An isoleucine on a helix of HoxW, a protein from Pseudomonadota, lies at the heart of this site, with a starting minibinder of 74 residues gathered around it. Nonpolar side chains adjoin it, and charged residues line the rim. All structures and binding effects described here are model predictions, not experimental findings.

Target sequence: MAGLLVFGYGNPSRGDDALGPLFLEALQIRLASSPGVDIEFLQDFQLQIEHALDLAGRDRVLFVDAHVGCPPPFRFERLVPQRDGSYTTHAVSPQALLEVYRRINRDEPPPAYLLSIRGERFDLGDALSRSAESNLESALRFAEVLIGATPGTAWDALCPRGEIRNTAFPWPGCSARCCR

Starting binder, the initial lead: QELSEEELKKLIKAIKEEIEEIIGEKPEDFEFEIPEMKILKNKNGITFLFVRVKVFVDGNTYTLLVPIELPKNQ

This is the structural model for those sequences.
Amino acid sequence: MAGLLVFGYGNPSRGDDALGPLFLEALQIRLASSPGVDIEFLQDFQLQIEHALDLAGRDRVLFVDAHVGCPPPFRFERLVPQRDGSYTTHAVSPQALLEVYRRINRDEPPPAYLLSIRGERFDLGDALSRSAESNLESALRFAEVLIGATPGTAWDALCPRGEIRNTAFPWPGCSARCCR
Amino acid sequence: QELSEEELKKLIKAIKEEIEEIIGEKPEDFEFEIPEMKILKNKNGITFLFVRVKVFVDGNTYTLLVPIELPKNQ
């Protein structure tokens, strides 16, 4: 099992929501010339609770998605386990997936991070926006720095201060609009 | 898949606890629907039933994801 899991998710048919999957495809190409990097790539339209099983045994996990609210070009943050709230009818958030892991294994999940790439357009059938293309390029360059960093604990130092907190609202299920 | 009586009792207890955390008091009455259930077995072979629940309380709707640990009995 690879020590780093990179999980990109989003709906490629909805414009900039393709950023997660596109990030994975592009990153795999960029790393093809870098043998010895132990990374597994997973992709889906959205996170499912079964994906908690994919977290086991990892040194680190990187989730990648599109976000309409983050400052361009992207936001990088450390995640903590958190229950999803009542205002979502979507699948599991990355924070909730970590909570699923914690509850079923009675153990802390591996260190997990979210790379949110700023997107602008999300309607069915939209093409990727030009700004999203630029933001994607910036995110890919950043990811190459992340993956080249040793030791892995250096990832925490790359999380900007003063950003949206790790979504540790007192009650995330009360529709506190933390990260989606 | 249908819930056993035991599983339903566990679910109702868990819903009350989660709603109490949300609204700050024990709910007097609520109705709920179960649009989805999934079974997940951890690496130690312990089975969990994850129940997605839509709960109606005081004119508000809440969506919860409630885990229920199942006994080893198959």
């Amino acid at each position: 099992m690879a020590g780093l899991l990179v999980f990109g998710y989003g709906n490629p048919s909805r414009g900039d929501d393709a950023l997660g999957p596109l990030f994975l495809e592009a990153l795999q190409i960029r790393l093809a010339s870098s043998p010895g990097v132990d990374i597994e790539f997973l992709q889906d339209f959205q996170l499912q609770i079964e994906h908690a099983l994919d977290l086991a045994g990892r040194d680190r996990v990187l989730f990648v998605d599109a976000h309409v609210g983050c400052p361009p070009p992207f936001r990088f943050e450390r995640l903590v386990p958190q229950r999803d709230g009542s205002y979502t009818t979507h699948a599991v958030s990355p924070q909730a997936l970590l909570e699923v892991y914690r509850r079923i294994n009675r153990d802390e999940p591996p260190p997990a991070y979210l790379l949110s790439i700023r997107g602008e357009r999300f309607d069915l059938g939209d093409a990727l926006s030009r700004s999203a293309e630029s933001n994607l390029e910036s995110a890919l360059r950043f990811a190459e720095v992340l993956i080249g960093a040793t030791p892995g604990t250096a990832w925490d130092a790359l999380c900007p201060r003063g950003e949206i907190r790790n979504t540790a609202f007192p009650w995330p299920g009360c529709s506190a609009r933390c990260c989606r | 898949q249908e819930l056993s009586e035991e599983e339903l009792k566990k679910l109702i207890k868990a819903i009350k606890e989660e709603i109490e955390e949300i609204i700050g008091e024990k709910p007097e009455d609520f109705e709920f629907e179960i649009p989805e259930m999934k079974i997940l077995k951890n690496k130690n072979g312990i089975t969990f039933l994850f129940v997605r629940v839509k709960v109606f309380v005081d004119g508000n709707t809440y969506t919860l994801l409630v885990p229920i640990e199942l006994p080893k009995n198959q």

The opening variant is p.Asn42Ser, on the binder's second strand, where the asparagine rests against that isoleucine, the target's Ile104, and hydrogen-bonds to its backbone. With this change, the binder is expected to bind about as tightly. Serine keeps both interactions and also touches the target's Asn105, so a smaller polar group seems sufficient. The change is not kept.

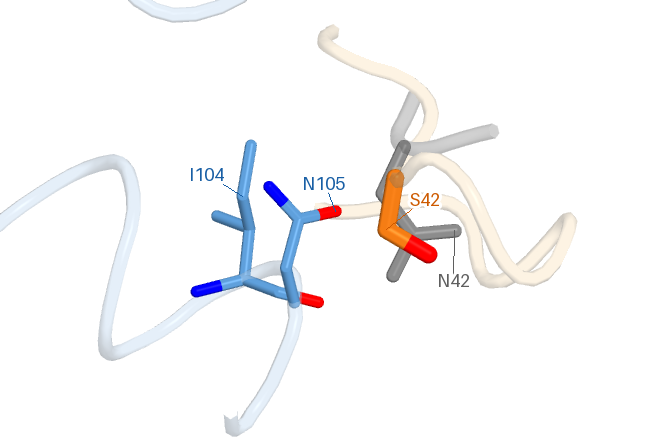
The p.Asn42Ser change beside the target's Ile104 and Asn105, with the old side chain gray, the new one orange and target residues blue. Throughout, dashed lines are the polar contacts of just the one model drawn; the text follows the consensus of the predictions, so the two can differ.

Next comes p.Lys41Leu, at a neighboring lysine that only grazes the target's Leu53. This variant should bind less avidly than the current lead and is dropped. The model cannot place it on the target with confidence, and so faint an original contact does not explain why.

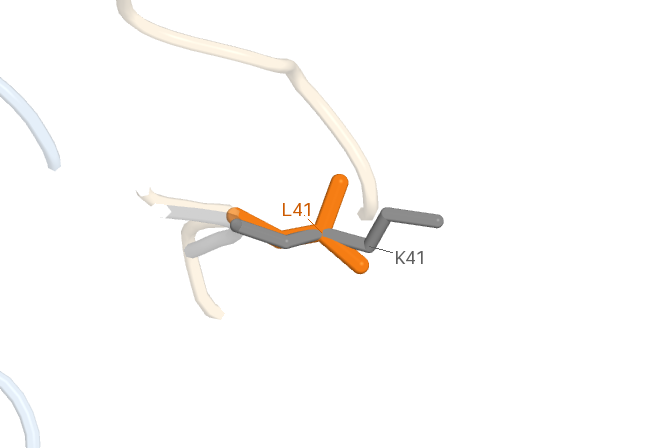
The p.Lys41Leu change, with no target residue near enough to draw.

On the third strand, p.Phe50Val replaces a ring lying against the target's Ile49, Val100 and Ile104. According to the structural model, this greatly increases binding, and the variant becomes the current lead. Valine keeps Ile49 and Val100 but gives up Ile104. Meanwhile, the binder's Glu36 meets Ile49, and its Lys43 backbone hydrogen-bonds to the target's Asn105. A compact, branched residue, well suited to a strand, may let the surfaces settle together better.

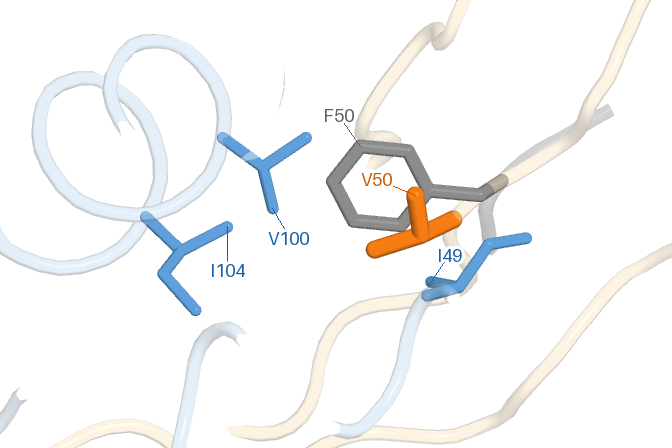
The p.Phe50Val change with the target's Ile49, Val100 and Ile104.

Further along that strand, p.Arg52Lys alters a hydrogen-bond donor to the backbone of the target's His90. Computationally, this variant binds comparably to the current lead, which stays. Lysine makes the same bond, suggesting that either long, basic side chain serves.

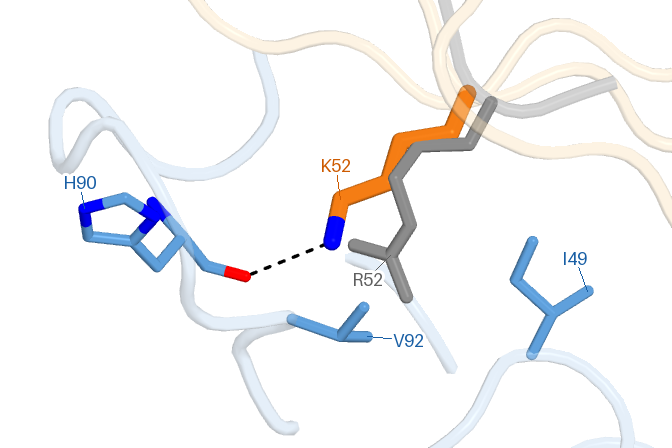
The p.Arg52Lys change near the target's Ile49, His90 and Val92, with the old binder laid onto the new pose.

The second-strand change p.Glu36Val removes a glutamate that leans on the target's Ile49 and sits near the like charge of its Glu50. With valine, the binder is expected to bind far less tightly, and the variant is rejected. Valine finds no lasting contact, while the binder's Glu21 loses its salt bridge to the target's Arg83 and the binder's Leu65 leaves the target's Val92. Glutamate's reach may matter more than any repulsion it brings.

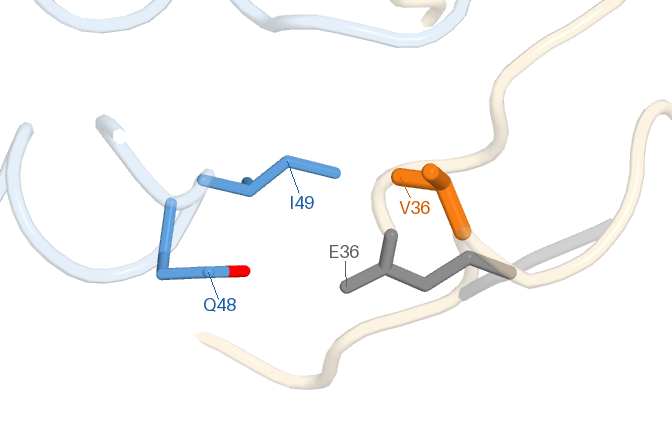
The p.Glu36Val change beside the target's Gln48 and Ile49.

One variant combines p.Lys54Leu and p.Thr63Asn. The third-strand lysine has no consistent target contact, and the fourth-strand threonine skims the target's loop at Asp84, Gly85, Ser86 and Thr89. This binder should bind more avidly than the current lead, and both changes are carried forward. Leu54 remains without a regular partner, while Asn63 hydrogen-bonds to the backbone of the target's Ala91. The binder's Arg52 loses its backbone bond, and its Glu36 no longer crowds the target's Glu50. An amide suits exposed loop backbone, but neither change is tested alone, so credit cannot be assigned.

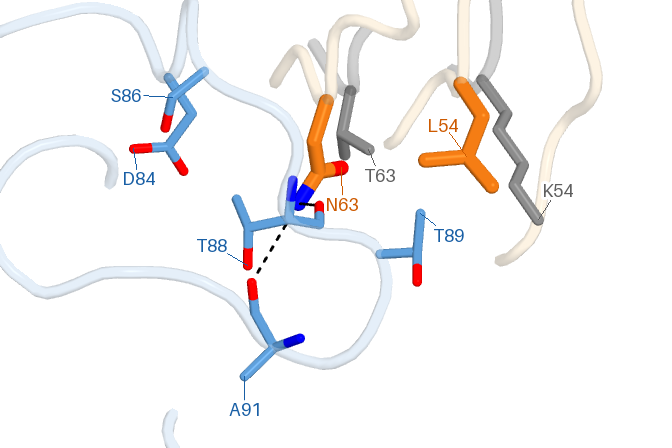
The p.Lys54Leu and p.Thr63Asn changes, with the target's Asp84, Ser86, Thr88, Thr89 and Ala91.

On the second strand, p.Lys38Pro replaces a lysine that lies along the target's Ile49 and Glu50 and forms a salt bridge with the latter. According to the structural model, this sharply decreases binding, so lysine stays. No reliable bound arrangement emerges. Proline lacks both the charge and the reach, and with no backbone NH it may also disturb the strand.

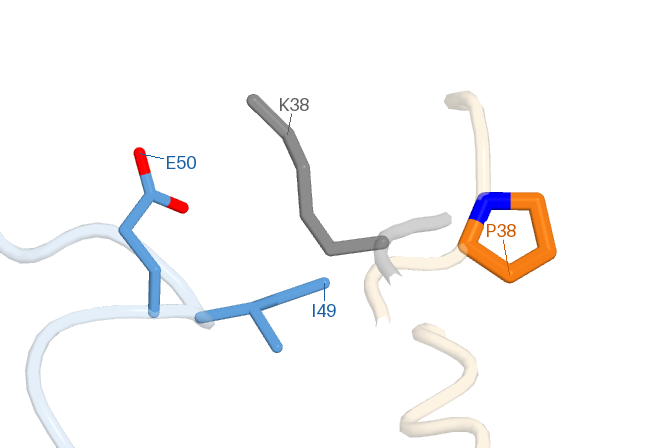
The p.Lys38Pro variant laid onto the earlier design's pose, beside the target's Ile49 and Glu50.

With p.Lys41Met, attention returns to the lysine brushing the target's Leu53. Computationally, this variant binds comparably to the current lead and is not adopted. Methionine makes the same glancing contact. The charge therefore looks dispensable, and the difference from leucine may reflect a preference for a flexible, unbranched chain.

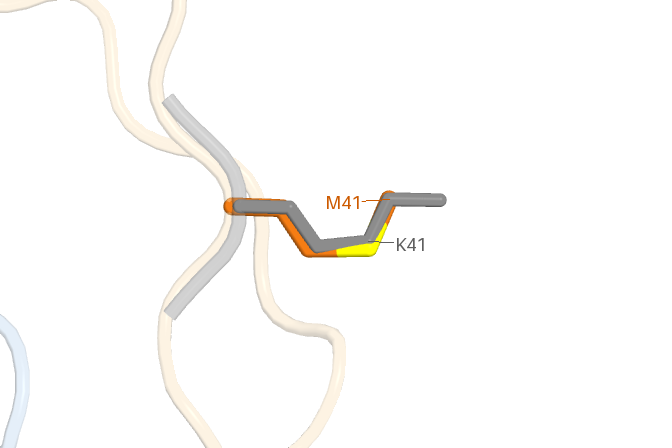
The p.Lys41Met change, with no target residue within drawing range.

The third-strand change p.Phe48Trp enlarges a ring resting on the target's Ile104. With tryptophan, the binder is expected to bind about as tightly, so phenylalanine remains. The indole keeps the contact and adds a hydrogen bond to the Ile104 backbone. Covering the isoleucine, which both rings do, is probably the main role here.

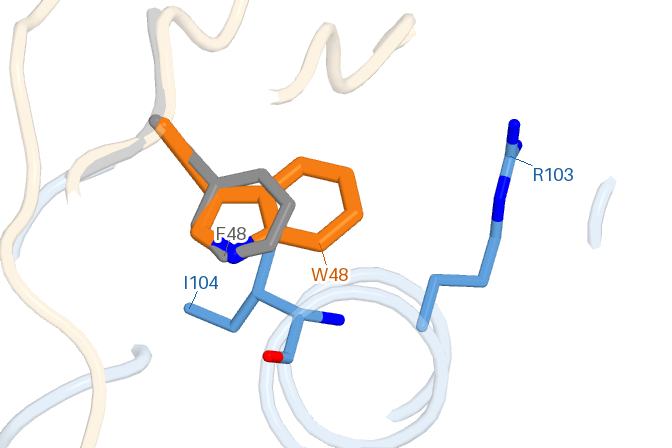
The p.Phe48Trp change beside the target's Arg103 and Ile104.

In the binder's first helix, p.Glu21Thr replaces a salt-bridge partner of the target's Arg83. This variant should bind about as avidly as the current lead, which is retained. Threonine hardly reaches the arginine, implying that this particular charge pair contributes little.

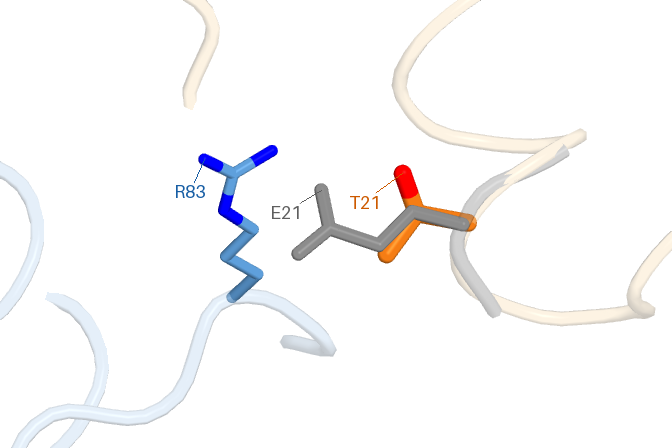
The p.Glu21Thr change near the target's Arg83.

In the same helix, p.Glu18Lys and p.Glu21Asp arrive together. Glu18 lies against the target's Arg83 and pairs with its Arg103, while Glu21 pairs with Arg83. According to the structural model, the combination decreases binding, and it is discarded. Neither new residue holds a target contact. Placing lysine near these arginines is the likelier cause, since threonine is tolerated at position 21, though the changes are not separated.

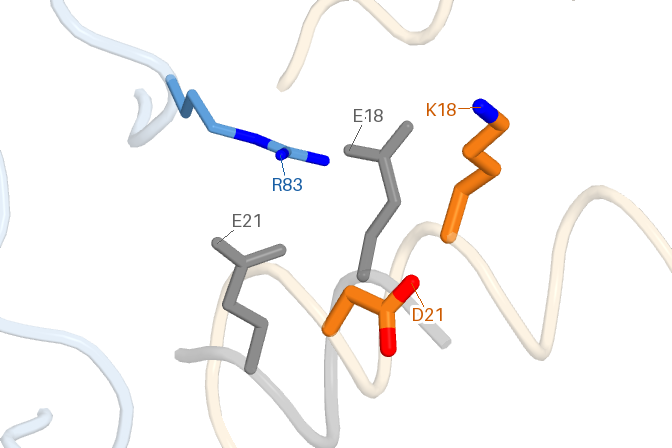
The p.Glu18Lys and p.Glu21Asp changes near the target's Arg83, with the old binder laid onto the new pose.

A single change, p.Glu18Asp, shortens the acid that touches the target's Arg83 and forms a salt bridge with its Arg103. Computationally, this variant compares favorably with the current lead in binding, and it takes over. Aspartate forms salt bridges with both arginines. The shorter chain apparently positions its carboxylate where they can share it.

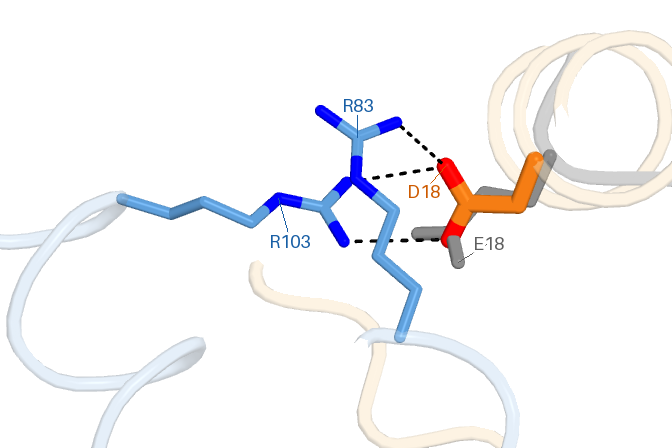
The p.Glu18Asp change with the target's Arg83 and Arg103.

On the fourth strand, p.Leu64His changes a residue in only marginal contact with the target's Arg83 and Asp84. With histidine, the binder is expected to bind less tightly, and leucine stays. The ring lies against Arg83 and hydrogen-bonds to its backbone, so the added contacts do not account for the result. Leucine may instead support the binder's own fold.

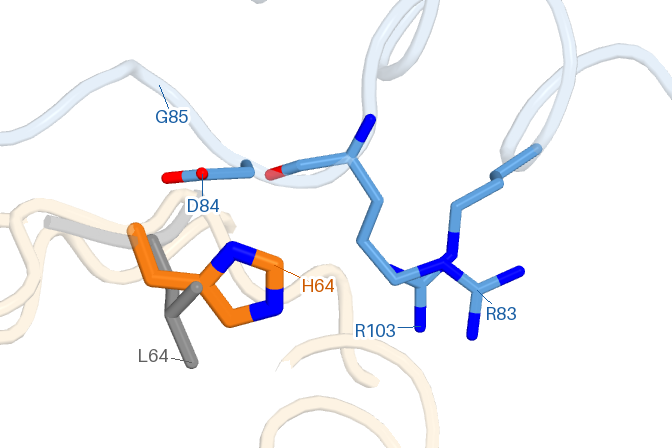
The p.Leu64His change among the target's Arg83, Asp84, Gly85 and Arg103.

Nearby, p.Thr61Tyr replaces a threonine that just brushes the target's Ser86. This variant should bind about as avidly as the current lead and is set aside. Despite its size, tyrosine finds no stable partner, suggesting a position on the fringe of the interface.

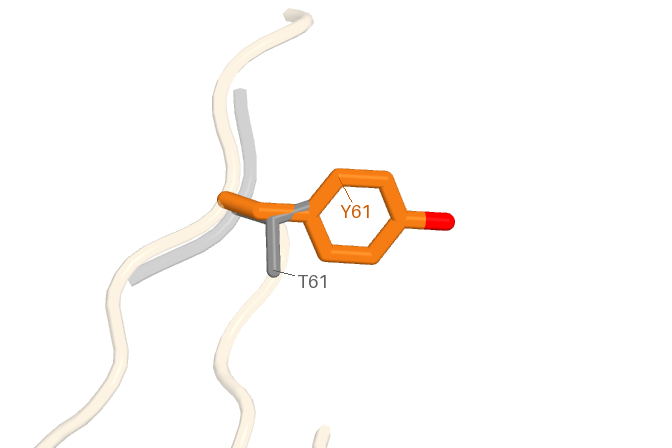
The p.Thr61Tyr change, with no target residue close enough to show.

Back in the first helix, p.Glu21Leu replaces a glutamate that by now makes only faint contact with the target's Arg83. According to the structural model, this leaves binding essentially unaffected, and the current lead stands. Leucine settles against the arginine. As with threonine, the result suggests that position 21 needs no charge.

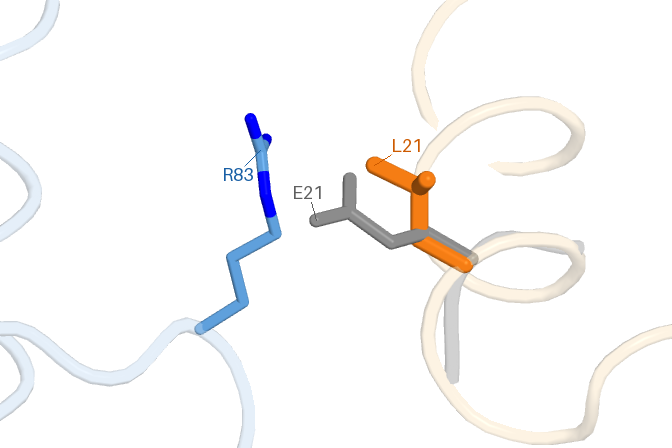
The p.Glu21Leu change beside the target's Arg83.

The change p.Lys38His revisits the lysine that rests on the target's Ile49 and pairs with its Glu50. Computationally, this variant binds far less favorably than the current lead and is rejected. Histidine touches both residues and hydrogen-bonds to Glu50, but the salt bridge is gone, and the binder's Leu65 loses the target's Ala96. Together with the proline result, this suggests that a long, positively charged side chain matters here.

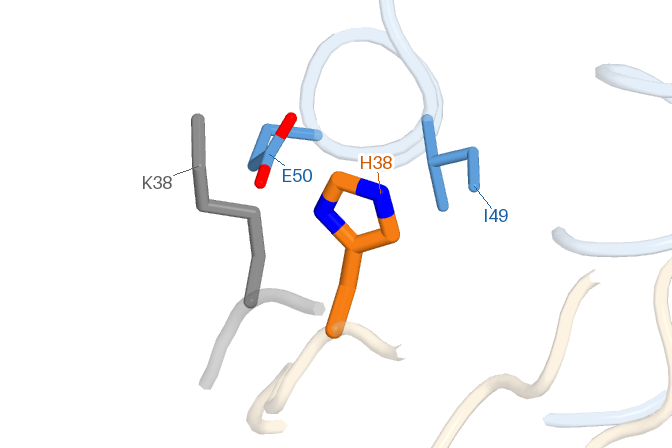
The p.Lys38His change with the target's Ile49 and Glu50.

The best design overall carries p.Glu18Asp, p.Phe50Val, p.Lys54Leu and p.Thr63Asn. It is predicted to bind far better than the starting binder, and its interface is modelled with confidence.

Final binder: QELSEEELKKLIKAIKEDIEEIIGEKPEDFEFEIPEMKILKNKNGITFLVVRVLVFVDGNTYNLLVPIELPKNQ

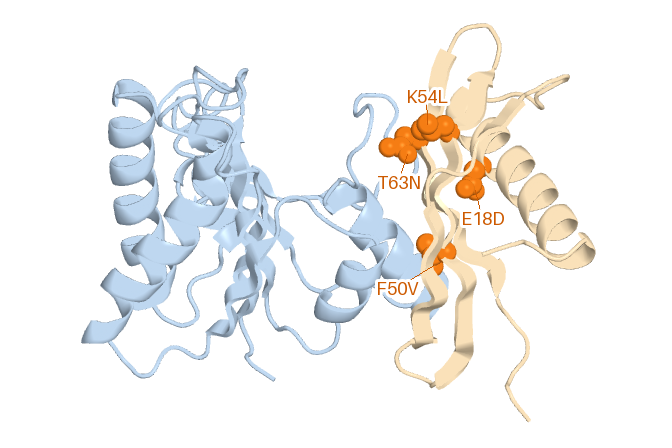
The whole final complex, with the target pale blue, the binder pale orange and side chains that differ from the start as orange spheres.

The predictions favor a well-fitted nonpolar center. Binder position 50 prefers compact valine to phenylalanine against the target's Ile49 and Val100. The binder's Leu65 covers the same patch, its Leu40 meets the target's Leu53, and its Pro67 meets the target's Arg103 and Ile104, though these positions are never varied. Around Ile104, either aromatic tried at binder position 48 serves, as does either small hydrogen-bond donor at position 42.

At the rim, the predictions favor lysine at binder position 38 for the target's Glu50, aspartate at 18 for its Arg83 and Arg103, and glutamate at 36 to reach its Ile49. The binder's Lys43 pairs with the target's Asp107, and Asn63, favored in company with Leu54, bonds to the target's loop backbone. Binder positions 21, 52 and 61 allow some latitude. The predictions argue against proline or histidine at 38, valine at 36, leucine at 41, histidine at 64 and probably a positive charge at 18. An extra hydrogen bond alone is no assurance of tighter predicted binding.